The surface covered here belongs to an inositol-phosphate phosphatase. It is mostly greasy, built from helices and the loops beside them, with polar and acidic groups among the apolar ones. The binder is a 68-residue miniprotein that lays a four-stranded sheet and its leading loop against this patch.

Target: MDMVQLEEEGIGYRDLSKALVLTEIGPKRDPATLKLFLSNMERLLHAKAHGVRVIGSSTLALCHLASGAADAYYQFGLHCWDLAAATVIIREAGGIVMDTSGGPLDLMSCRVVAAGTREMATLIARALQTINYGRDDEK
Starting binder: HRKVRVYLMPFSDGRLIAVFVIRSKDPEDPRVRVHIVTEYPDGSTDHEAMDILDSEVPDLLADLRALN

A model of the two together, with the target as the first chain:
Amino acid sequence: MDMVQLEEEGIGYRDLSKALVLTEIGPKRDPATLKLFLSNMERLLHAKAHGVRVIGSSTLALCHLASGAADAYYQFGLHCWDLAAATVIIREAGGIVMDTSGGPLDLMSCRVVAAGTREMATLIARALQTINYGRDDEK
Amino acid sequence: HRKVRVYLMPFSDGRLIAVFVIRSKDPEDPRVRVHIVTEYPDGSTDHEAMDILDSEVPDLLADLRALN
Repeated sequence: MDMVQLEEEGIGYRDLSKALVLTEIGPKRDPATLKLFLSNMERLLHAKAHGVRVIGSSTLALCHLASGAADAYYQFGLHCWDLAAATVIIREAGGIVMDTSGGPLDLMSCRVVAAGTREMATLIARALQTINYGRDDEK
Repeated sequence: HRKVRVYLMPFSDGRLIAVFVIRSKDPEDPRVRVHIVTEYPDGSTDHEAMDILDSEVPDLLADLRALN
């Protein structure tokens, strides 16, 4: 069994000009949605993020954020059941979780920003364009 | 500020187990909050949380590693 151990200090302070930001490509792959996804990466790079990384596993992204290996995370299209678990872990680790609008987290909205500080999360939310995946409570 | 210990266990069948160990803010409490997230090859996840003694974490990790 391959075992990987990631032990780092928890979520720490960083400004956006050095932030490593994680995200995931959501399930909608139509051209208009992909254009918004790519535009959001460009917007963050223009805001002086050091990088925007797609890992391909929400669990690995959570490991990086919780351990302090990455500074922030955002995603559109994340269902409430995954969002709830991640929210508990991030907040217990001392991090901030909010809606991509910059307002309070809404578990049913399927969108999230998380970071080590409210200032970082707010800066990221301001840069993002919304990608609409609908709500989990409107089916 | 708050230290989180993270352990990652990729399994040969494609499962990924992540363990997050979070200390109590009370320095007199010897327990830790442990979150266990299992990601399956299809991307779905399970989540479990428990409070155990920090001294019990190595045995928990060994038990999880033995599931591979």

At the outset, binder strands 1 and 2 face the target's Leu60, Leu62, Cys63 and Ala66. Strand 3 reaches Thr59, Ile89 and Glu92, and strand 4 lies near Asp82 and Ala85. All structures and binding outcomes below come from computation; none has been measured in a laboratory. The starting binder is the first baseline, and a replacement is carried forward only when it becomes the new baseline.

## Step 1: Arg33Asn and Glu39Tyr

Problem: Both positions are on strand 3. Arg33 forms a salt bridge with the target's Glu92. Glu39 hydrogen-bonds to Ser57 and Thr59 and rests against Thr59. What happens when both charges go?

Solution: Predicted binding is far weaker, so the baseline stays. The model finds no trustworthy placement for the variant, leaving no new contacts to read. Losing the positive charge opposite Glu92 probably hurts, but the pair cannot be separated.

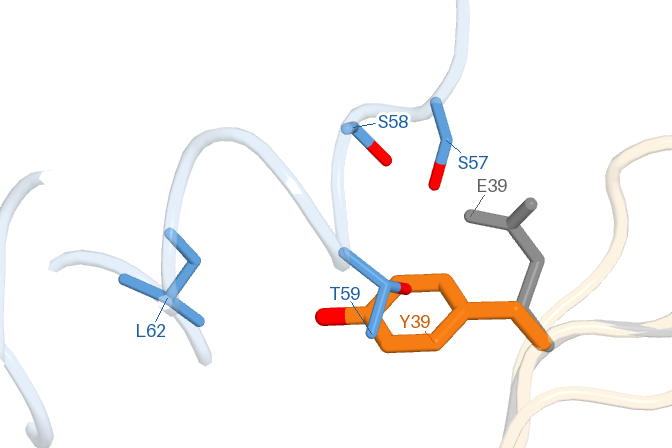
Glu39Tyr, old side chain gray, new one orange and target residues Ser57, Ser58, Thr59 and Leu62 blue, with the variant laid onto the earlier pose. Each close-up shows one of several predicted models, with close polar atoms joined by dashes; a bond that most other predictions lack is treated as absent in the text.

## Step 2: Arg2Glu and Tyr7Leu

Problem: Arg2, in the leading loop, uses its side chain to hydrogen-bond to the backbone of the target's Glu92. Tyr7, on strand 1, sits against Gln5. Does the interface need them?

Solution: Predicted binding is essentially unchanged, and the baseline is kept. Neither new residue holds a steady contact, the pose shifts, and the binder's Leu16 loses Thr59. The contacts do not explain why these losses cost so little.

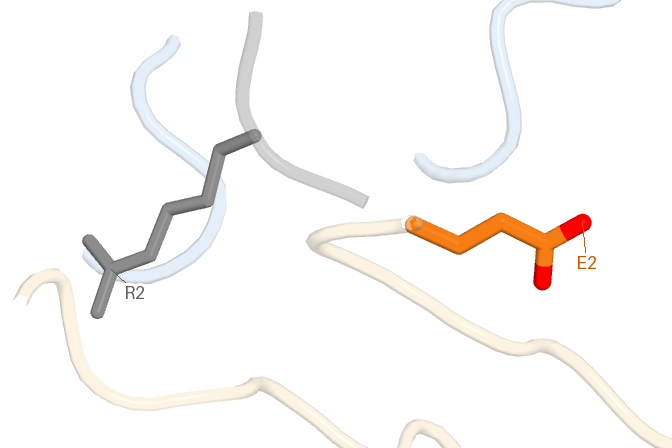
Arg2Glu, with the old binder laid onto the new pose and no target residue close enough to be drawn.

## Step 3: Arg5Leu and Ala66Asp

Problem: Arg5, on strand 1, only grazes the target's Leu6 and Glu7. The binder's own Ala66, on its helix, touches nothing on the target. Do these replacements matter?

Solution: The calculation sees no real difference, and the baseline stands. Leu5 and Asp66 both lack steady target contacts. The likely reason is simple: little was touching at either position, so little could be lost.

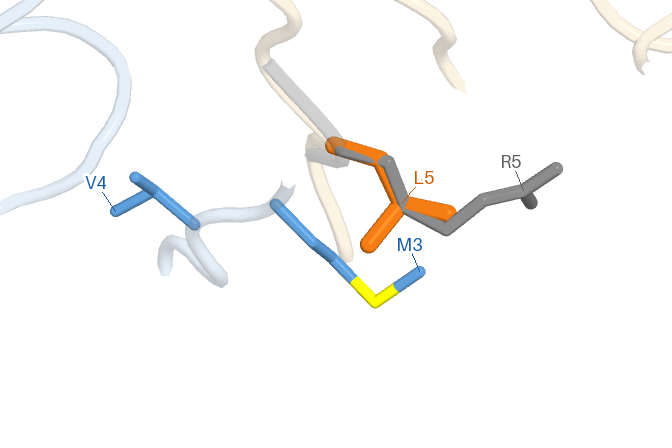
Arg5Leu near target residues Met3 and Val4, with the old binder laid onto the new pose.

## Step 4: Lys3Gln and Phe11Asn

Problem: Lys3, in the leading loop, has a marginal contact with the target's Gly10. Phe11, on strand 1, rests against Met1. Is a large aromatic ring worth keeping there?

Solution: Predicted binding is about level with the baseline, which does not change. The pose moves, and neither Gln3 nor Asn11 keeps a steady contact. Perhaps the contact with the target's first residue contributes little in this model.

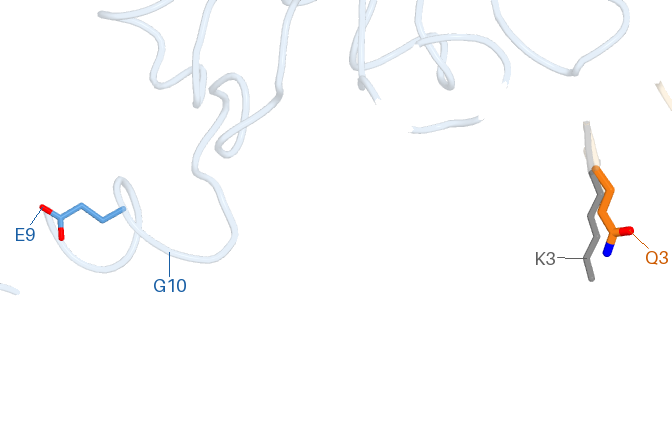
Lys3Gln near target residues Glu9 and Gly10.

## Step 5: Val6Ser and Tyr7Arg

Problem: Val6, on strand 1, shares a backbone hydrogen bond with the target's Leu6 and sits against Leu6, Cys63 and Ser67. Its neighbor Tyr7 touches Gln5. Can both become polar?

Solution: The pair is strongly disfavored by the calculation, and the baseline remains. No reliable pose emerges. A small polar serine is probably a poor substitute for valine beside Cys63, though Tyr7Arg may share the blame.

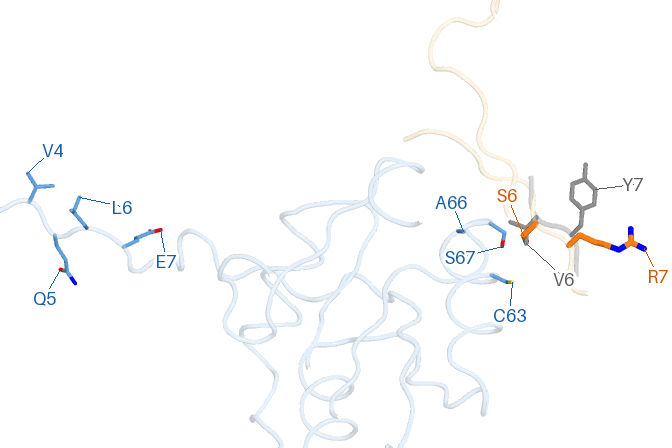
Val6Ser and Tyr7Arg near target residues Val4, Gln5, Leu6, Glu7, Cys63, Ala66 and Ser67.

## Step 6: His1Met and His47Tyr

Problem: His1, at the start of the leading loop, grazes the target's Ile11. His47, on strand 4, sits against Ala85. What do a flexible apolar chain and a larger ring do in their places?

Solution: The variant is predicted to bind more tightly and becomes the new baseline, with Met1 and Tyr47 carried forward. Met1 now lies against Ala66, Gly95 and Gly116, while Tyr47 keeps Ala85 and adds Ile89. The pose shifts: Arg2 gains a backbone hydrogen bond with Ala93 and Val6 reaches Ala66, but Leu16 loses Thr59 and Glu39 loses its bond to that residue's backbone. Greater apolar contact is a plausible reason, with credit shared.

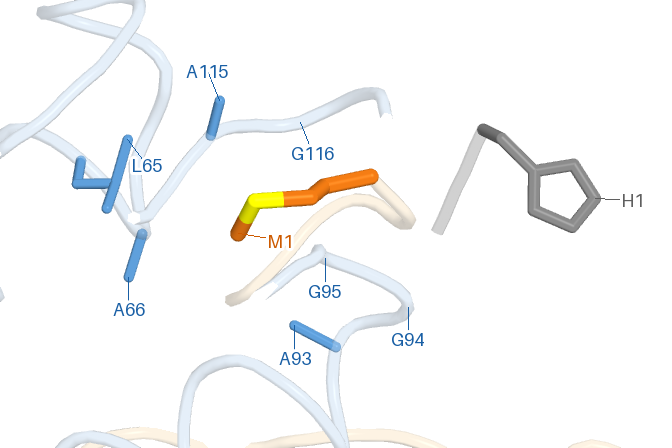
His1Met near target residues Leu65, Ala66, Ala93, Gly94, Gly95, Ala115 and Gly116, with the old binder laid onto the new pose.

## Step 7: Arg23Gly and Tyr47His

Problem: Arg23, on strand 2, has no steady target contact. Tyr47 touches the target's Ala85 and Ile89. Does the design tolerate a return to histidine at 47 alongside glycine at 23?

Solution: Predicted binding is reduced, and the baseline stays. His47 keeps Ala85 but loses Ile89; Gly23 touches nothing. The smaller ring's shorter reach may explain the drop, although Arg23Gly could also contribute.

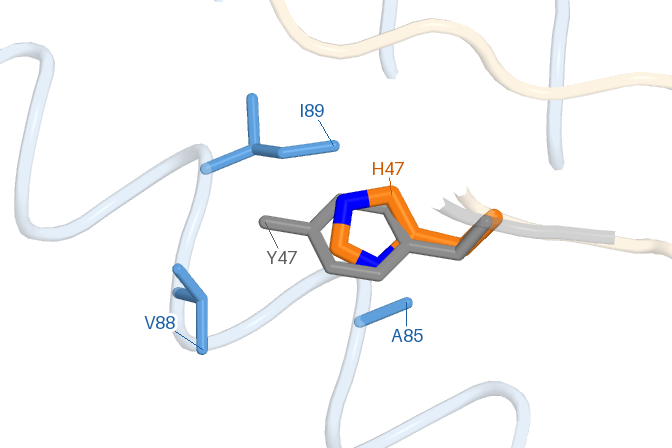
Tyr47His near target residues Ala85, Val88 and Ile89.

## Step 8: Glu39Ile

Problem: On strand 3, Glu39 hydrogen-bonds to the target's Ser57 and Thr59 and rests against Thr59. Can an apolar side chain do its job?

Solution: This single replacement is predicted to bind much more weakly, so Glu39 stays in the baseline. Ile39 still rests against Thr59, and Met1 gains Ile90, but both hydrogen bonds at position 39 vanish. Isoleucine's side chain cannot hydrogen-bond, which probably accounts for the loss.

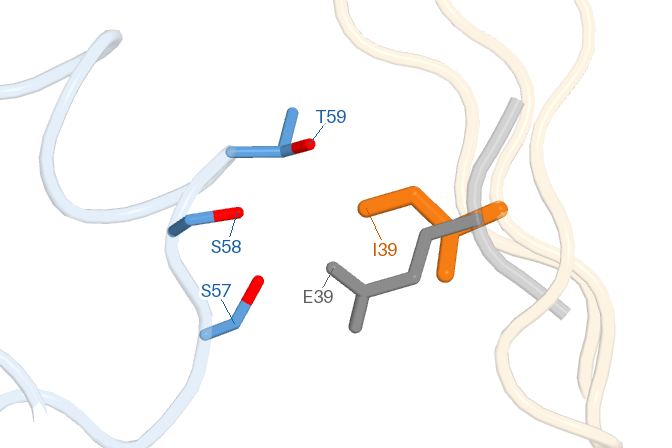
Glu39Ile near target residues Ser57, Ser58 and Thr59.

## Step 9: Ala18Met and Tyr47Met

Problem: Ala18, on strand 2, grazes the target's Thr59 and Cys63, while Tyr47 touches Ala85 and Ile89. Would two longer apolar chains fill the interface better?

Solution: Predicted binding falls sharply, and the baseline holds. Yet Met18 sits firmly against Thr59 and Cys63, and Met47 touches Ala85, Val88 and Ile89. Met1 gains Ile90 and Gly94, and Val4 gains a backbone hydrogen bond with Ala66. Elsewhere, Val6 loses Ala66, Leu16 loses Leu60 and Ile22 loses Ala93. The added bulk may disturb those neighbors, but the contacts do not settle the matter.

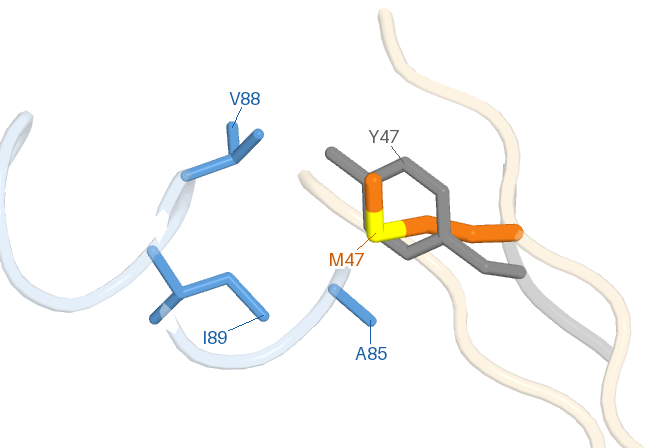
Tyr47Met near target residues Ala85, Val88 and Ile89.

## Step 10: Val6Ile and Tyr47Glu

Problem: Val6 sits against the target's Cys63, Ala66 and Ser67, and Tyr47 against Ala85 and Ile89. One replacement adds a little bulk; the other brings in a negative charge. How does the pair fare?

Solution: It is heavily disfavored by the calculation, leaving the baseline as it was. Ile6 keeps all three contacts, but Glu47 loses Ile89 and Val4 loses Ala66. Glu39 regains a hydrogen bond to Thr59's backbone. A charged group beside apolar Ile89 is a likely weakness, though the pair hides each share.

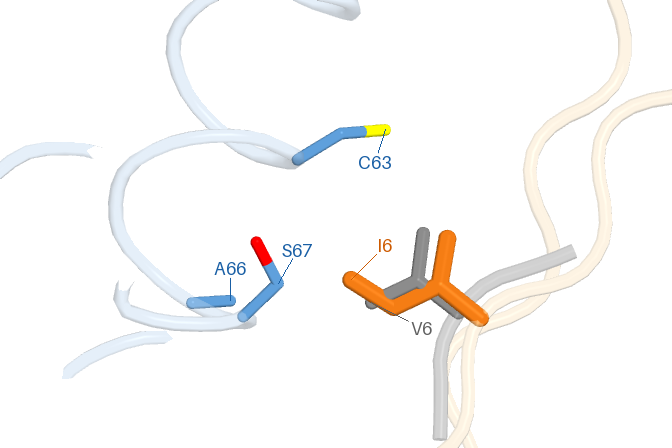
Val6Ile near target residues Cys63, Ala66 and Ser67.

## Step 11: Leu16Gln and Val37Asn

Problem: Leu16, on strand 2, lies against the target's Leu60, and Val37, on strand 3, against Thr59. What if both become polar amides?

Solution: Predicted binding is much weaker, and neither replacement is kept. The model offers no dependable pose. Polar side chains probably suit this greasy part of the interface badly, but the two effects are not isolated.

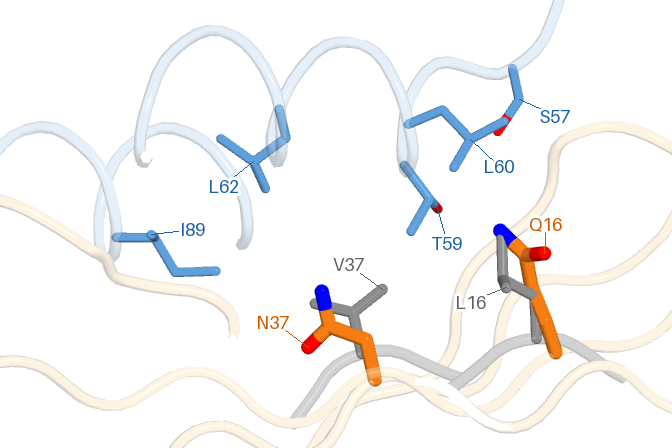
Leu16Gln and Val37Asn near target residues Ser57, Thr59, Leu60, Leu62 and Ile89, with the variant laid onto the earlier pose.

## Step 12: His35Phe and Glu39Asp

Problem: Both residues are on strand 3. His35 rests against the target's Ile89; Glu39 bonds to Ser57 and Thr59 and touches Thr59. Do a greasier ring and a shorter acid help?

Solution: The pair is predicted to bind more weakly, and the baseline persists. Phe35 touches Val88, Ile89 and Glu92, and Asp39 retains Glu39's contacts. Nearby, Tyr47 trades Ile89 for Asp82, Thr45 loses its hydrogen bond to Asp82, and Val6 loses Ala66. Those side losses may outweigh the extra contact at 35.

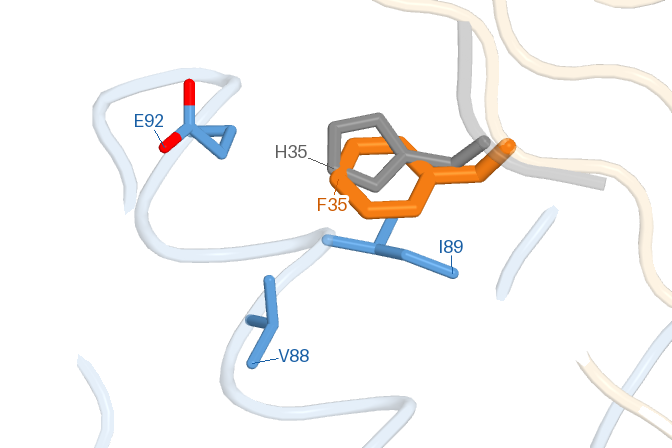
His35Phe near target residues Val88, Ile89 and Glu92.

## Step 13: Leu8Ile

Problem: Leu8, on strand 1, sits against the target's Leu60. Does rearranging the same number of carbons make any difference?

Solution: Predicted binding is improved, and Ile8 joins the baseline. It keeps Leu60 and adds Cys63. The different apolar shape probably fits this corner better, and here no second replacement clouds the result.

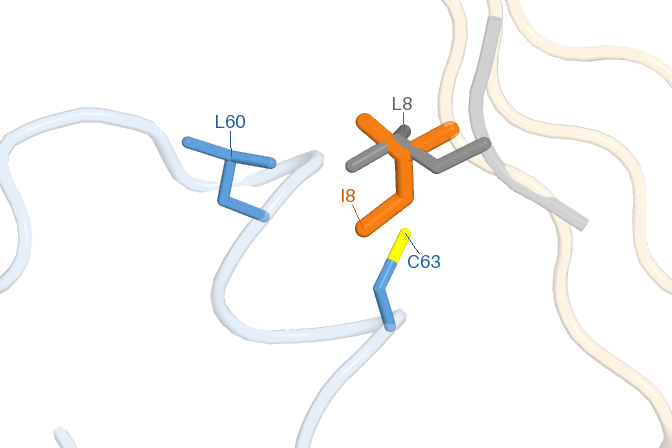
Leu8Ile near target residues Leu60 and Cys63.

## Step 14: Arg2Tyr and Phe20Met

Problem: Arg2 has a side-chain hydrogen bond to the backbone of the target's Glu92 and a backbone one with Ala93. Phe20, on strand 2, touches Leu62, Cys63, Ala66 and Ile89. Can both be exchanged?

Solution: The calculation predicts much weaker binding, so the baseline is retained. Tyr2 only brushes Glu92, and Met20 loses Ala66. As the pose shifts, Met1 gives up Ala93, Gly95 and Gly116, while Glu39 gains a bond to Thr59's backbone. Loss of contact around the leading loop is a likely factor.

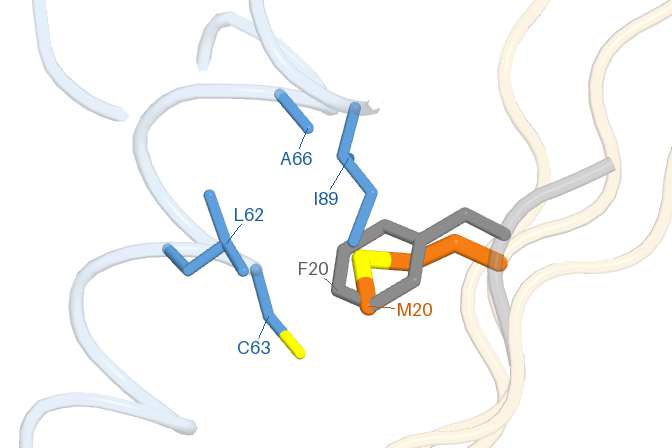
Phe20Met near target residues Leu62, Cys63, Ala66 and Ile89.

## Step 15: Met1Thr and Val4Ile

Problem: Met1 rests against the target's Ala93, Gly95 and Gly116. Val4, also in the leading loop, touches Ala66 and Ala93. What do a shorter residue at 1 and a bulkier one at 4 do?

Solution: Predicted binding is weaker, and the baseline is unchanged. Thr1 touches nothing steadily, and Ile4 keeps only Ala93. The pose shifts: Arg2 loses its backbone bond with Ala93 and Val6 loses Ala66, despite new contacts from Arg5, Val6 and Tyr7 to Glu7, Leu6 and Met3. Threonine is probably too short to replace methionine's reach.

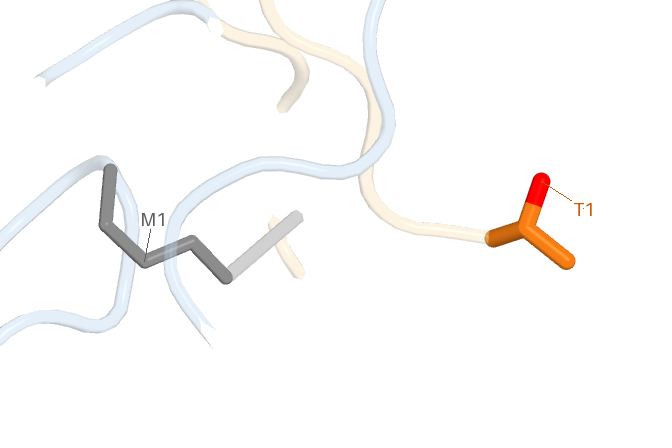
Met1Thr, with the old binder laid onto the new pose and no target residue close enough to be drawn.

## Step 16: Met1Glu and Phe20Leu

Problem: Met1 has the same three contacts as before, and Phe20 still touches Leu62, Cys63, Ala66 and Ile89. Can position 1 carry a charge while position 20 loses its ring?

Solution: The pair is disfavored, and the baseline survives. Glu1 finds no steady contact; Leu20 keeps only Cys63 and Ile89. With the pose shifted, Arg2 loses its backbone bond with Ala93 and Val6 loses Ala66 and Ser67, though Glu39 gains Thr59's backbone. A charge is probably a poor match for methionine's apolar surroundings.

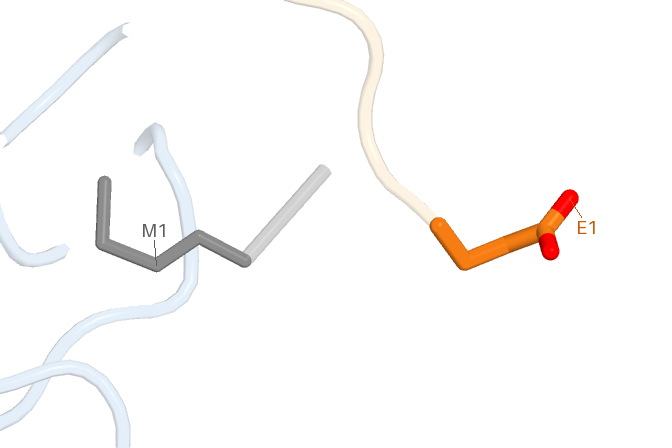
Met1Glu, with the old binder laid onto the new pose and no target residue close enough to be drawn.

## Step 17: Val4Met and Asp51Ser

Problem: Val4 touches the target's Ala66 and Ala93. Asp51, at strand 4, has no steady target contact. What do a longer apolar chain and the loss of a negative charge bring?

Solution: The variant is predicted to bind more tightly and replaces the baseline. Met4 keeps both contacts, adds Ile89 and forms a backbone hydrogen bond with Ala66. Met1 gains Leu65, and Lys3 gains Ser67 and Gly68, while Arg2 loses its side-chain bond to Glu92's backbone. Methionine's extra length likely helps; Ser51 touches nothing, so any part it plays is unclear.

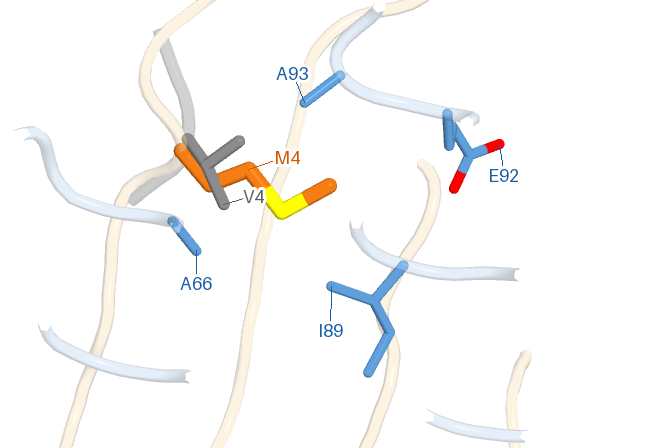
Val4Met near target residues Ala66, Ile89, Glu92 and Ala93.

## What this target wants from a binder

The last baseline is the best design overall, predicted to bind far more tightly than the starting one. It carries Met1, Met4, Ile8, Tyr47 and Ser51.

Final binder: MRKMRVYIMPFSDGRLIAVFVIRSKDPEDPRVRVHIVTEYPDGSTDYEAMSILDSEVPDLLADLRALN

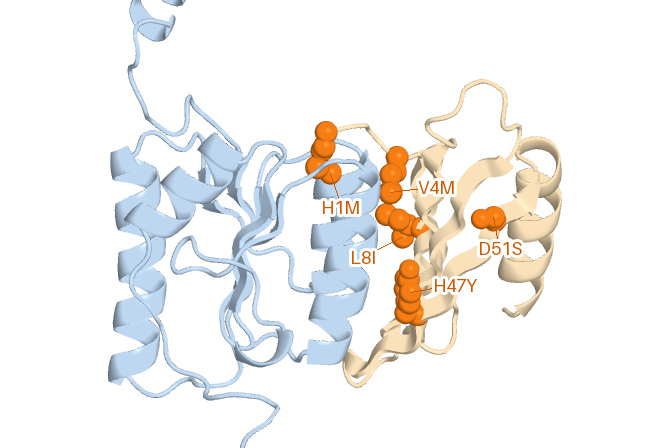
The whole final complex, with the target pale blue, the binder pale orange and the side chains that differ from the start shown as orange spheres.

The predictions favor a flexible, apolar leading loop. Met1 reaches the target's Leu65, Ile90, Ala93 and nearby glycines, and Met4 covers Ala66, Ile89 and Ala93. Threonine or glutamate at 1 loses contact, in pairs that do worse.

On the sheet, apolar residues suit Leu60, Leu62 and Cys63: Val6, Ile8, Leu16 and Phe20. Only Ile8 is backed by a replacement tested alone. Polar changes at 6 and 16, and smaller or ringless ones at 20, appear only in losing pairs. Extra bulk is no sure gain, as the pairs with Ile6 and Met18 show.

Strand 3 needs polar precision. Glu39, bonded to Ser57 and Thr59, has the clearest support, since isoleucine alone is much worse. Keeping Arg33 near Glu92 is sensible but less certain. At 47, tyrosine against Ala85 and Ile89 is favored over histidine, methionine and glutamate, always with a partner change involved.

Avoid stripping charge from strand 3 or putting it against the greasy patch. Positions 3, 5 and 11 looked tolerant in the starting design, but Lys3 later gains contacts, so that freedom may not last.